Biochemist: The target is a thioredoxin family protein from Bacillota: MRYFAKDENIKKLIHANRVVIMQFGNNSCAPCAAVMAKLEAWRKKHSEVPMYYIPVEEFPNLSAQHGIFSIPAVCLYIDGKCALKIAGYFSLEEFLKKTERYLSIMQNQ

The starting design is an 82-residue minibinder: NNDAGLTPEERTAKLKGREHQLKIDIKAAALMLKGLGEQIRDAVRNGDDIKDIIALIELRAKVFDLAVADIKELKEVQRQLN

Co-folded model of the target and the binder:
């Protein structure tokens, strides 16, 4: 999973890719590390889906603008719009199941 | 499981889980508030557009309000654990 860089534009990334996943967190958050590991394992079967990690301490305005007030948080963007957002304590499996459903629909077009 | 379905042990585990999540979120909010404060001071020093400075101030105020709510909830959770 690639770290979001200060010289990148999140809006351009969201609009340049049909599908993108972003995880918000910080380095001292053990659940954030667990979510990242699960996302990386899932990505091995979905290598076409770009993923970015956003440290909230490095991008506080971006995080607040996206409504990230609990971590870990995971956002799915489809065609420039936030399709799914989960934060805090959640079922990553349900999030990924919904993501796979979106990917299946998109492949049929 | 008809009155909420939780044993005392299950209720305590749920409260401890919530306490852990609140501590994570309060730490994250503190980091975000520090970063936003620095960005506001830099924007004022650099003479940035006033609309951009106001937007940063409003974001910081929102993060602050949510952090205060989390702190109040943490105190209540800790009270229930005692």
């Amino acid at each position: 999973m690639r770290y979001f860089a200060k010289d990148e534009n999140i809006k351009k990334l969201i609009h340049a890719n049909r599908v993108v996943i972003m995880q918000f967190g910080n380095n001292s958050c053990a659940p954030c590390a667990a979510v990242m590991a699960k996302l990386e394992a899932w990505r091995k079967k979905h290598s076409e889906v770009p993923m970015y990690y956003i440290p909230v301490e490095e991008f506080p305005n971006l995080s607040a603008q996206h409504g990230i007030f609990s971590i870990p948080a995971v956002c799915l963007y489809i065609d420039g719009k936030c399709a799914l957002k989960i934060a805090g304590y959640f079922s990553l499996e349900e999030f990924l199941k919904k993501t796979e459903r979106y990917l299946s629909i998109m492949q049929n077009q | 499981n008809n009155d909420a379905g939780l044993t005392p042990e299950e209720r305590t585990a749920k409260l401890k889980g919530r306490e852990h999540q609140l501590k994570i979120d309060i730490k994250a909010a503190a980091l975000m508030l520090k970063g936003l404060g620095e960005q506001i001071r830099d924007a004022v020093r650099n003479g940035d557009d006033i609309k951009d400075i106001i937007a940063l101030i409003e974001l910081r105020a929102k993060v602050f309000d949510l952090a205060v709510a989390d702190i109040k909830e943490l105190k209540e959770v800790q009270r229930q654990l005692n």

Where do they meet?

Structural biologist: The binder's first helix runs past target Ser28 and Pro31, the target loop from Ile68 to Pro72, and the target stretch from Val56 to Gln65. Its second helix gathers around target Phe69. Every structure and binding outcome here is computed, not measured. Each candidate is compared with the parent sequence, the best design so far.

Biochemist: What is the binding consequence of changing binder Met32 to Gly, Leu36 to Ile and Gln39 to Asn?

Structural biologist: Greatly reduced binding is predicted. Met32 normally rests against target Val56, Pro60, Ser63 and Ala64, and binder Leu36 against target Pro60 and Asn61. The candidate has no reliable placement. Glycine may empty that patch and loosen the helix, but its effect is not isolated.

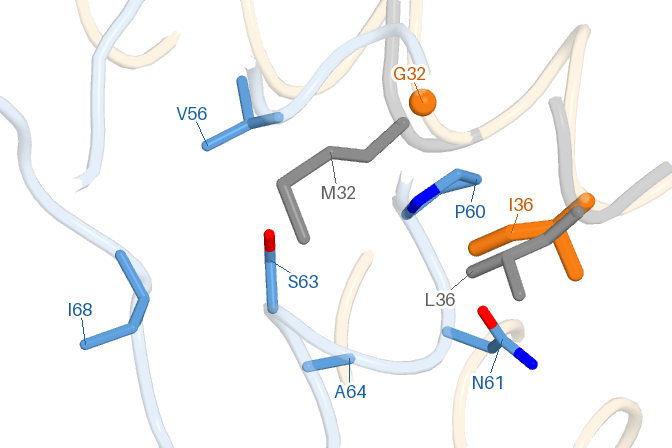
Met32 to Gly and Leu36 to Ile, overlaid on the parent pose near target Pro60, Asn61 and Ala64, with old side chains gray, new ones orange and target residues blue. Dashes in these pictures mark polar contacts in a single prediction; the text goes by what most predictions agree on, which may be fewer bonds.

Biochemist: Would ordering Gln21 to Asp give me a better binder?

Structural biologist: No, a far worse one is predicted. Binder Gln21 hydrogen bonds to target Ser70 and the Ile71 backbone, and touches target Gly88. With aspartate, no convincing complex forms. It is shorter and charged, so it probably pays for shedding water without reaching those partners.

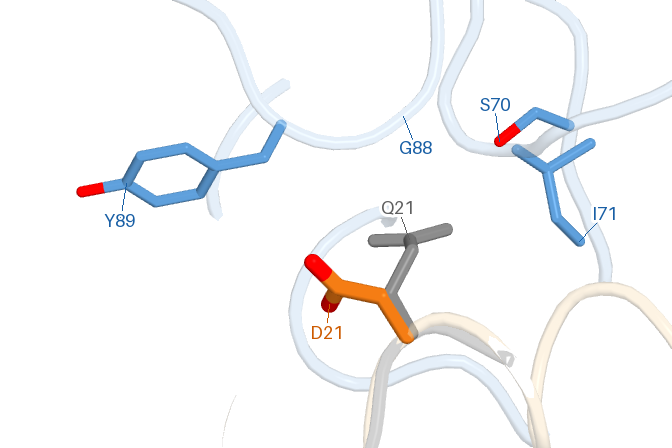
Gln21 to Asp, overlaid on the parent pose near target Ser70, Ile71 and Gly88.

Biochemist: Do Leu31 to Asn, Gln39 to Ser and Val63 to Trp reduce the binder's affinity?

Structural biologist: Yes, predicted affinity falls sharply, and the pose becomes uncertain. In the parent sequence, Leu31 lies against target Glu57 and Val63 against target Phe69. Asparagine gives up nonpolar surface and tryptophan may crowd the ring; either could contribute.

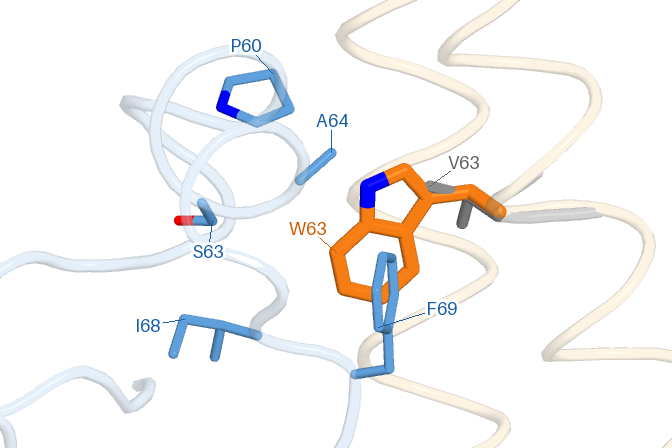
Val63 to Trp, overlaid on the parent pose near target Ala64, Ile68 and Phe69.

Biochemist: Would you expect Leu31 to Tyr with Met32 to His to help the binder engage?

Structural biologist: No, I expect them to hinder it severely. Two rings replace the flexible chains lying along target Val56, Glu57 and Pro60. They may fit that surface poorly, though there is no trustworthy pose to inspect.

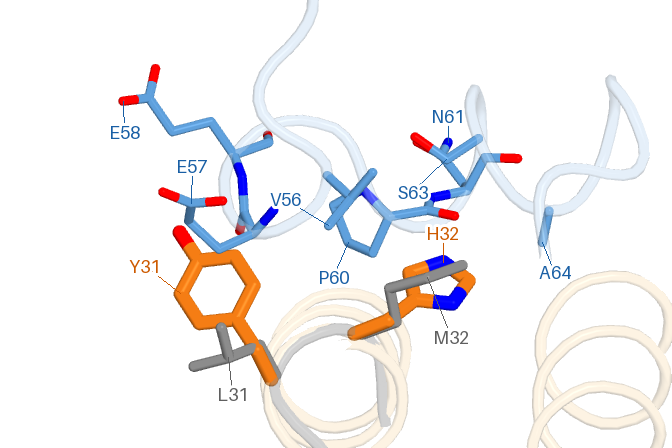
Leu31 to Tyr and Met32 to His, overlaid on the parent pose near target Val56, Glu57 and Pro60.

Biochemist: Summarise the effect of binder Lys27 to Leu, Leu36 to Met and Leu56 to Phe.

Structural biologist: Reduced binding, as modelled. Position 27 loses its hydrogen bond to target Ser28. Met36 keeps target Pro60 but lets go of target Asn61, which binder Phe56 now leans on. That packing apparently fails to repay the losses.

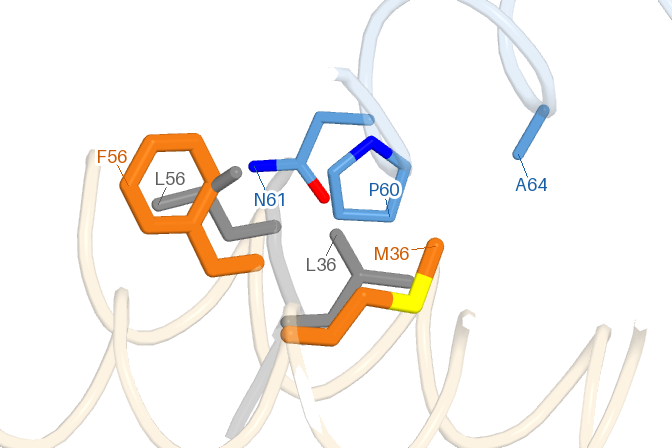
Leu36 to Met and Leu56 to Phe, with target Pro60, Asn61 and Ala64.

Biochemist: Would I get a better binder from His20 to Leu, Gln21 to Asn and Met32 to Val?

Structural biologist: No, a much worse one is predicted, with no dependable placement. Binder His20 only grazes target Pro31, so I suspect the other changes. Both shorten side chains that reach the target, and valine also suits helices less well.

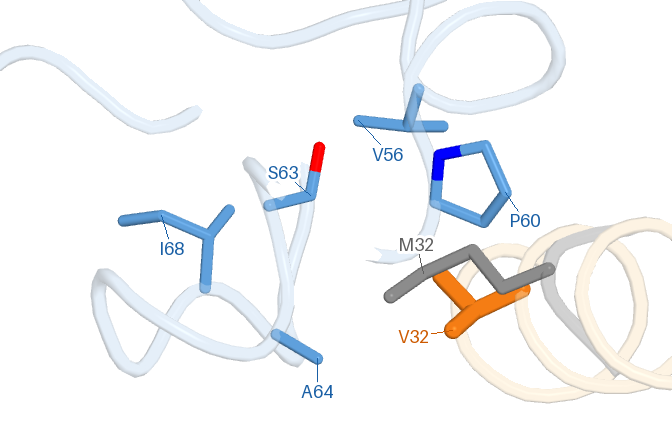
Met32 to Val, with target Val56, Pro60, Ser63 and Ala64.

Biochemist: Does Ile24 to Tyr with Lys27 to Val lower the binder's affinity?

Structural biologist: Yes, computed affinity drops. Tyr24 keeps target Pro31 but trades target Ile71 for Cys29. Val27 cannot make lysine's hydrogen bond to target Ser28 and merely brushes target Asn26. Binder Leu59 also loses target Gln65.

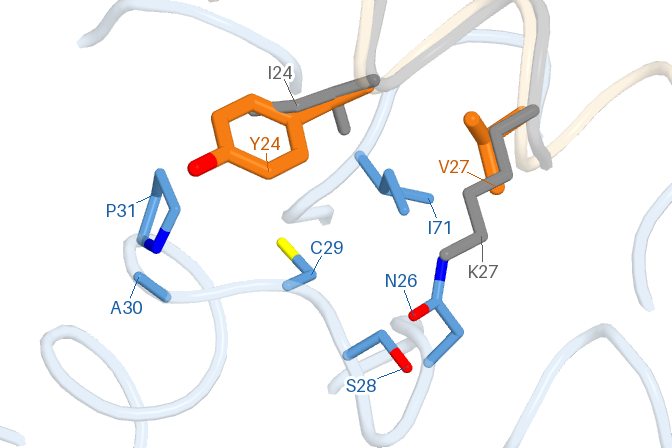
Ile24 to Tyr and Lys27 to Val, with target Ser28, Cys29, Pro31 and Ile71.

Biochemist: Should Asp25 to Phe, Met32 to Trp and Val63 to Pro help the binder?

Structural biologist: No, they are predicted to hinder engagement badly, leaving no credible pose. Each is suspect: phenylalanine cannot make Asp25's hydrogen bonds to target Ser70 and the Ile71 backbone, tryptophan adds bulk near target Pro60, and proline tends to break helices.

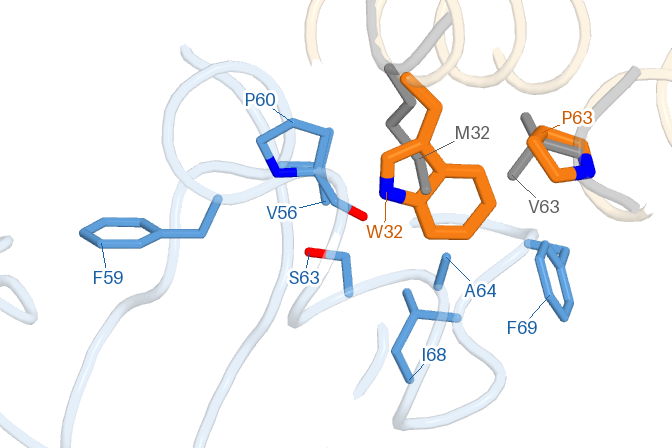
Met32 to Trp and Val63 to Pro, overlaid on the parent pose near target Pro60, Ala64 and Phe69.

Biochemist: What does binder Asp70 to Val do?

Structural biologist: Predicted binding is essentially unaltered. Aspartate only skims target Phe69, and valine makes no lasting contact, suggesting a peripheral position. Binder Leu59 and Lys62 lose their packing with target Gln65 and Phe69, respectively, at no evident cost. The starting design remains the parent sequence.

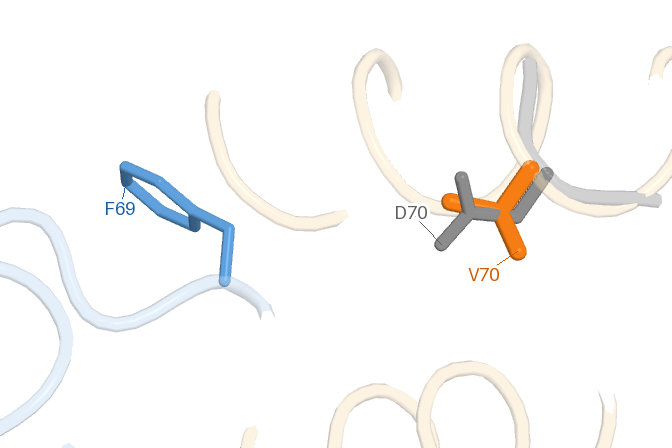
Asp70 to Val, with target Phe69.

Biochemist: Would ordering Ile24 to Leu, Met32 to Arg and Leu36 to Gln improve my binder?

Structural biologist: No, it is predicted to be far worse, and its placement is unresolved. Binder Ile24 originally touches target Pro31 and Ile71, while the other two flank target Pro60. A long, charged arginine may be hard to accommodate there, but the changes cannot be separated.

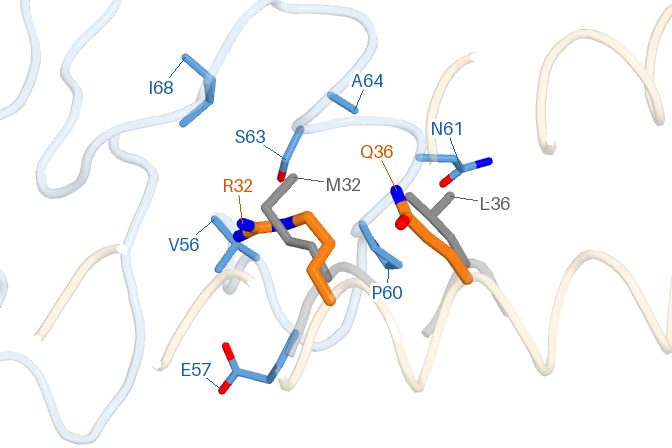
Met32 to Arg and Leu36 to Gln, overlaid on the parent pose near target Val56, Pro60 and Asn61.

Biochemist: Does Asp25 to Gly with Leu66 to Met cost the binder affinity?

Structural biologist: Yes, a great deal in the prediction, which settles on no clear pose. Glycine removes the side chain that bonds to target Ser70 and Ile71 and may destabilise the helix. Methionine beside target Phe69 looks milder, but is not tried alone.

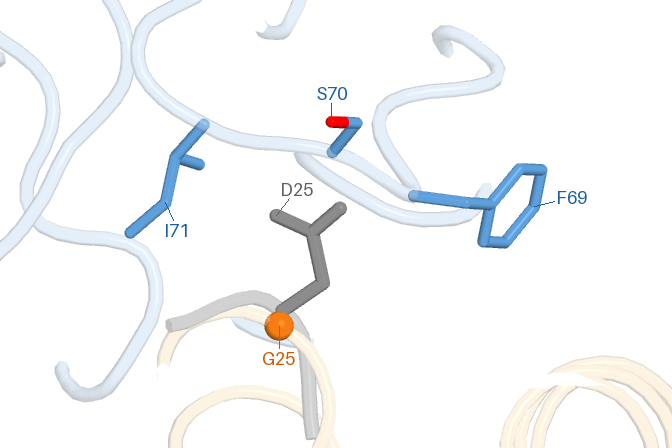
Asp25 to Gly, overlaid on the parent pose near target Phe69, Ser70 and Ile71.

Biochemist: Would you expect Met32 to Gln to help the binder engage?

Structural biologist: Yes, it is predicted to help. Glutamine still lies against target Pro60 and Ala64, and adds hydrogen bonds to target Ser63 and the Ile68 backbone. It seems to combine methionine's slim shape with a useful polar tip. Binder Gln39 and the Gly35 backbone also gain bonds to target Asn61, although binder Leu36 and Ala28 lose packing. This becomes the parent sequence.

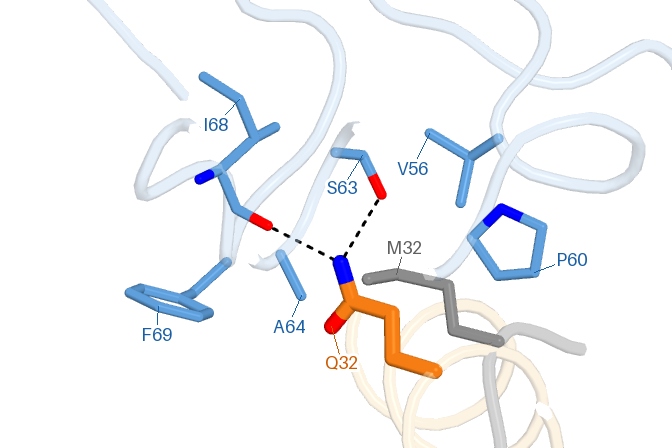
Met32 to Gln, with target Pro60, Ser63, Ala64 and Ile68.

Biochemist: Summarise the consequence of binder Asp25 to Asn, Ala28 to Phe and Ala29 to Lys.

Structural biologist: Greatly enhanced binding is predicted. Where alanine hardly reached, Phe28 contacts target Val56, Ser63 and the loop from Ile68 to Ile71, plausibly filling a hollow. Position 29, previously without steady contact, now lies along target Phe69 and hydrogen bonds to its backbone. Asn25 keeps the bond to the target Ile71 backbone but not to Ser70, and binder Gln32 loses its bond to target Ser63. No change can claim sole credit, and all three carry forward.

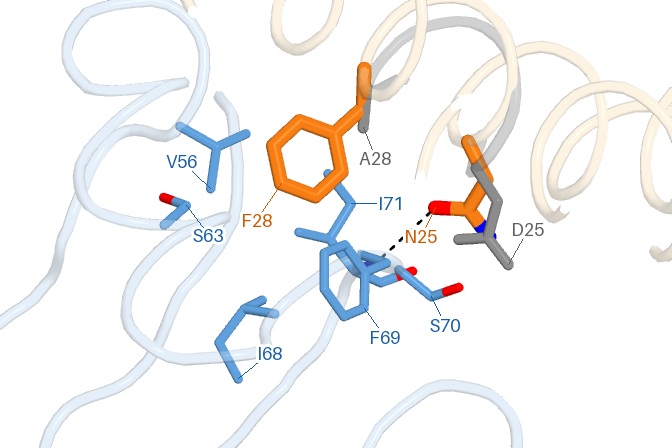
Ala28 to Phe and Asp25 to Asn, with target Val56, Ile68, Phe69, Ser70 and Ile71.

Biochemist: Would Gln32 to Glu give me a better binder than I have now?

Structural biologist: No, a worse one is predicted. Glutamate keeps the packing and bonds to target Ser63 and the Ala64 backbone, but loses the bond to the target Ile68 backbone. Unlike glutamine, it cannot donate to a backbone carbonyl, and partly burying its charge may outweigh the new contacts.

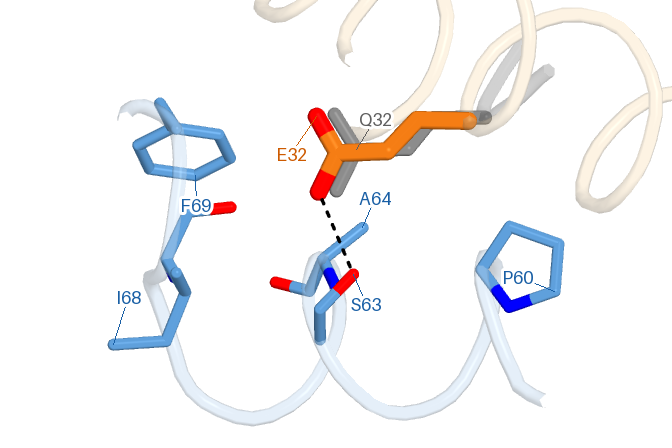
Gln32 to Glu, with target Pro60, Ser63, Ala64 and Ile68.

Biochemist: Do Ile24 to Thr, Asn25 to Gln and Asp52 to Glu reduce the binder's affinity?

Structural biologist: Yes, modelled affinity falls. Threonine scarcely reaches target Ile71, where isoleucine packed, and binder Gln21 loses its bond to that residue's backbone. Gln25 preserves asparagine's contacts and position 52 has no steady partner either way, so the looser hold on target Ile71 is the likeliest cause.

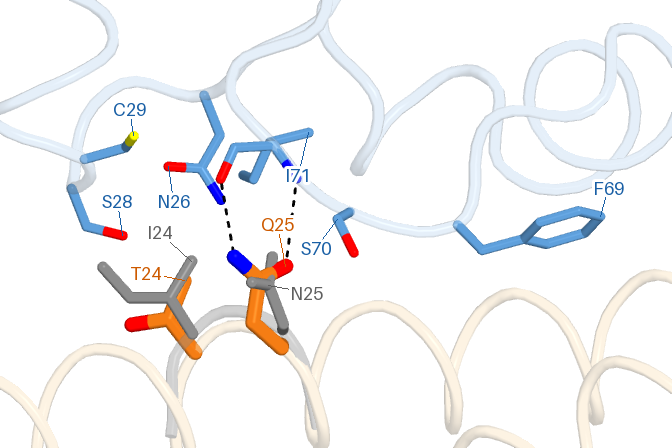
Asn25 to Gln and Ile24 to Thr, with target Asn26, Ser70 and Ile71.

Biochemist: Should Gln21 to Met with Glu76 to Lys help the binder engage?

Structural biologist: Yes, the prediction says so. Position 21 exchanges its hydrogen bond to the target Ile71 backbone for packing against target Cys29 and Pro31, nonpolar partners that suit methionine. Position 76 makes no stable contact before or after, though its charge reversal could contribute. Both changes join the parent sequence.

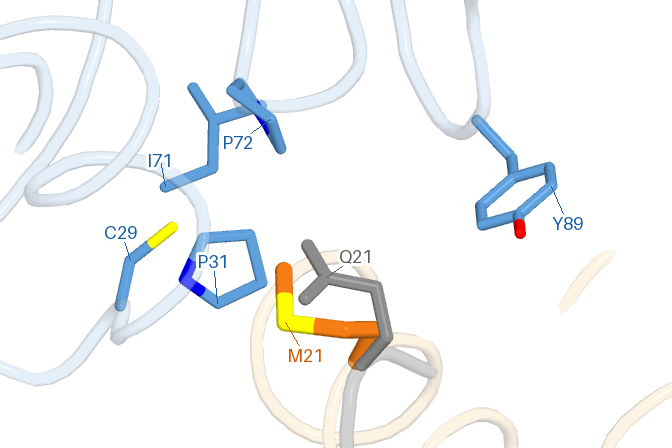
Gln21 to Met, with target Cys29, Pro31 and Ile71.

Biochemist: What is the consequence of binder Met21 to Leu?

Structural biologist: Computed binding is about the same. Leucine settles against target Pro72 and Tyr89 instead of Cys29 and Pro31, suggesting that this area offers alternative nonpolar surfaces. Methionine stays.

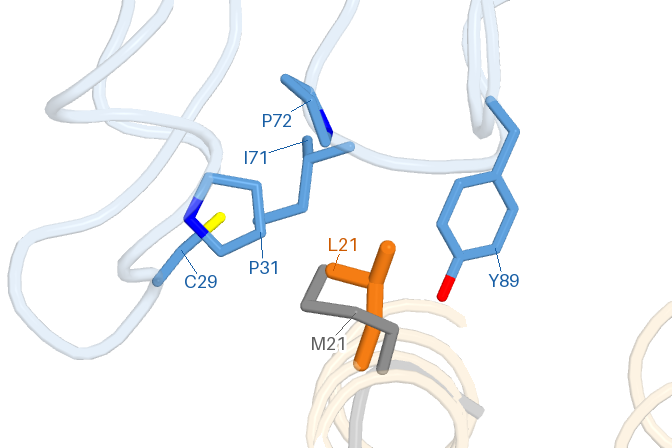
Met21 to Leu, with target Cys29, Pro31, Pro72 and Tyr89.

Biochemist: Which design is best overall?

Structural biologist: The one carrying Met21, Asn25, Phe28, Lys29, Gln32 and Lys76. It is predicted to bind far better than the start, with a confidently modelled interface.

Its sequence is: NNDAGLTPEERTAKLKGREHMLKINIKFKALQLKGLGEQIRDAVRNGDDIKDIIALIELRAKVFDLAVADIKELKKVQRQLN

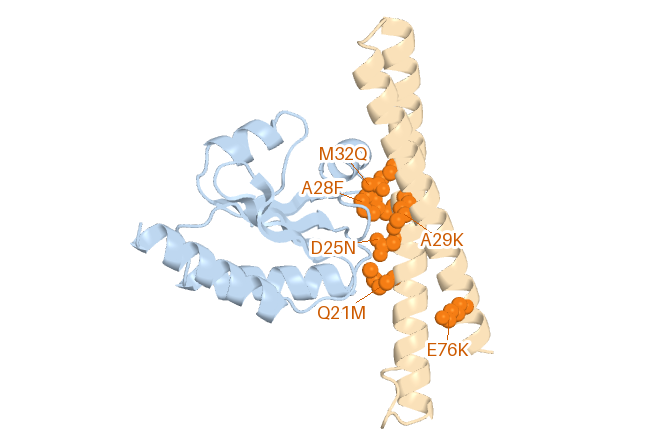
The final complex, with the target pale blue, the binder pale orange and side chains that differ from the start as orange spheres.

Biochemist: So what does this target want from a binder?

Structural biologist: The predictions favor a helix that combines packing with hydrogen bonds to the backbone of the target's Ile68 to Ile71 loop. On the binder, that means an aromatic ring at 28, lysine at 29, a hydrogen-bonding side chain at 25, and neutral glutamine at 32, the one gain traced to a single change. They also favor methionine or leucine at 21, and isoleucine at 24 against target Ile71.

Around that core, binder Lys27 forms a salt bridge with target Glu57, binder Gly35 and Gln39 bond to target Asn61, and binder Leu59, Lys62, Val63 and Leu66 surround target Phe69.

The clearest things to avoid are aspartate at binder position 21 and glutamate at 32. Less certainly, because they come with other changes, the predictions also disfavor introducing glycine or proline at helical contacts, replacing Lys27 with a nonpolar residue, and putting small, branched or bulky side chains at 32.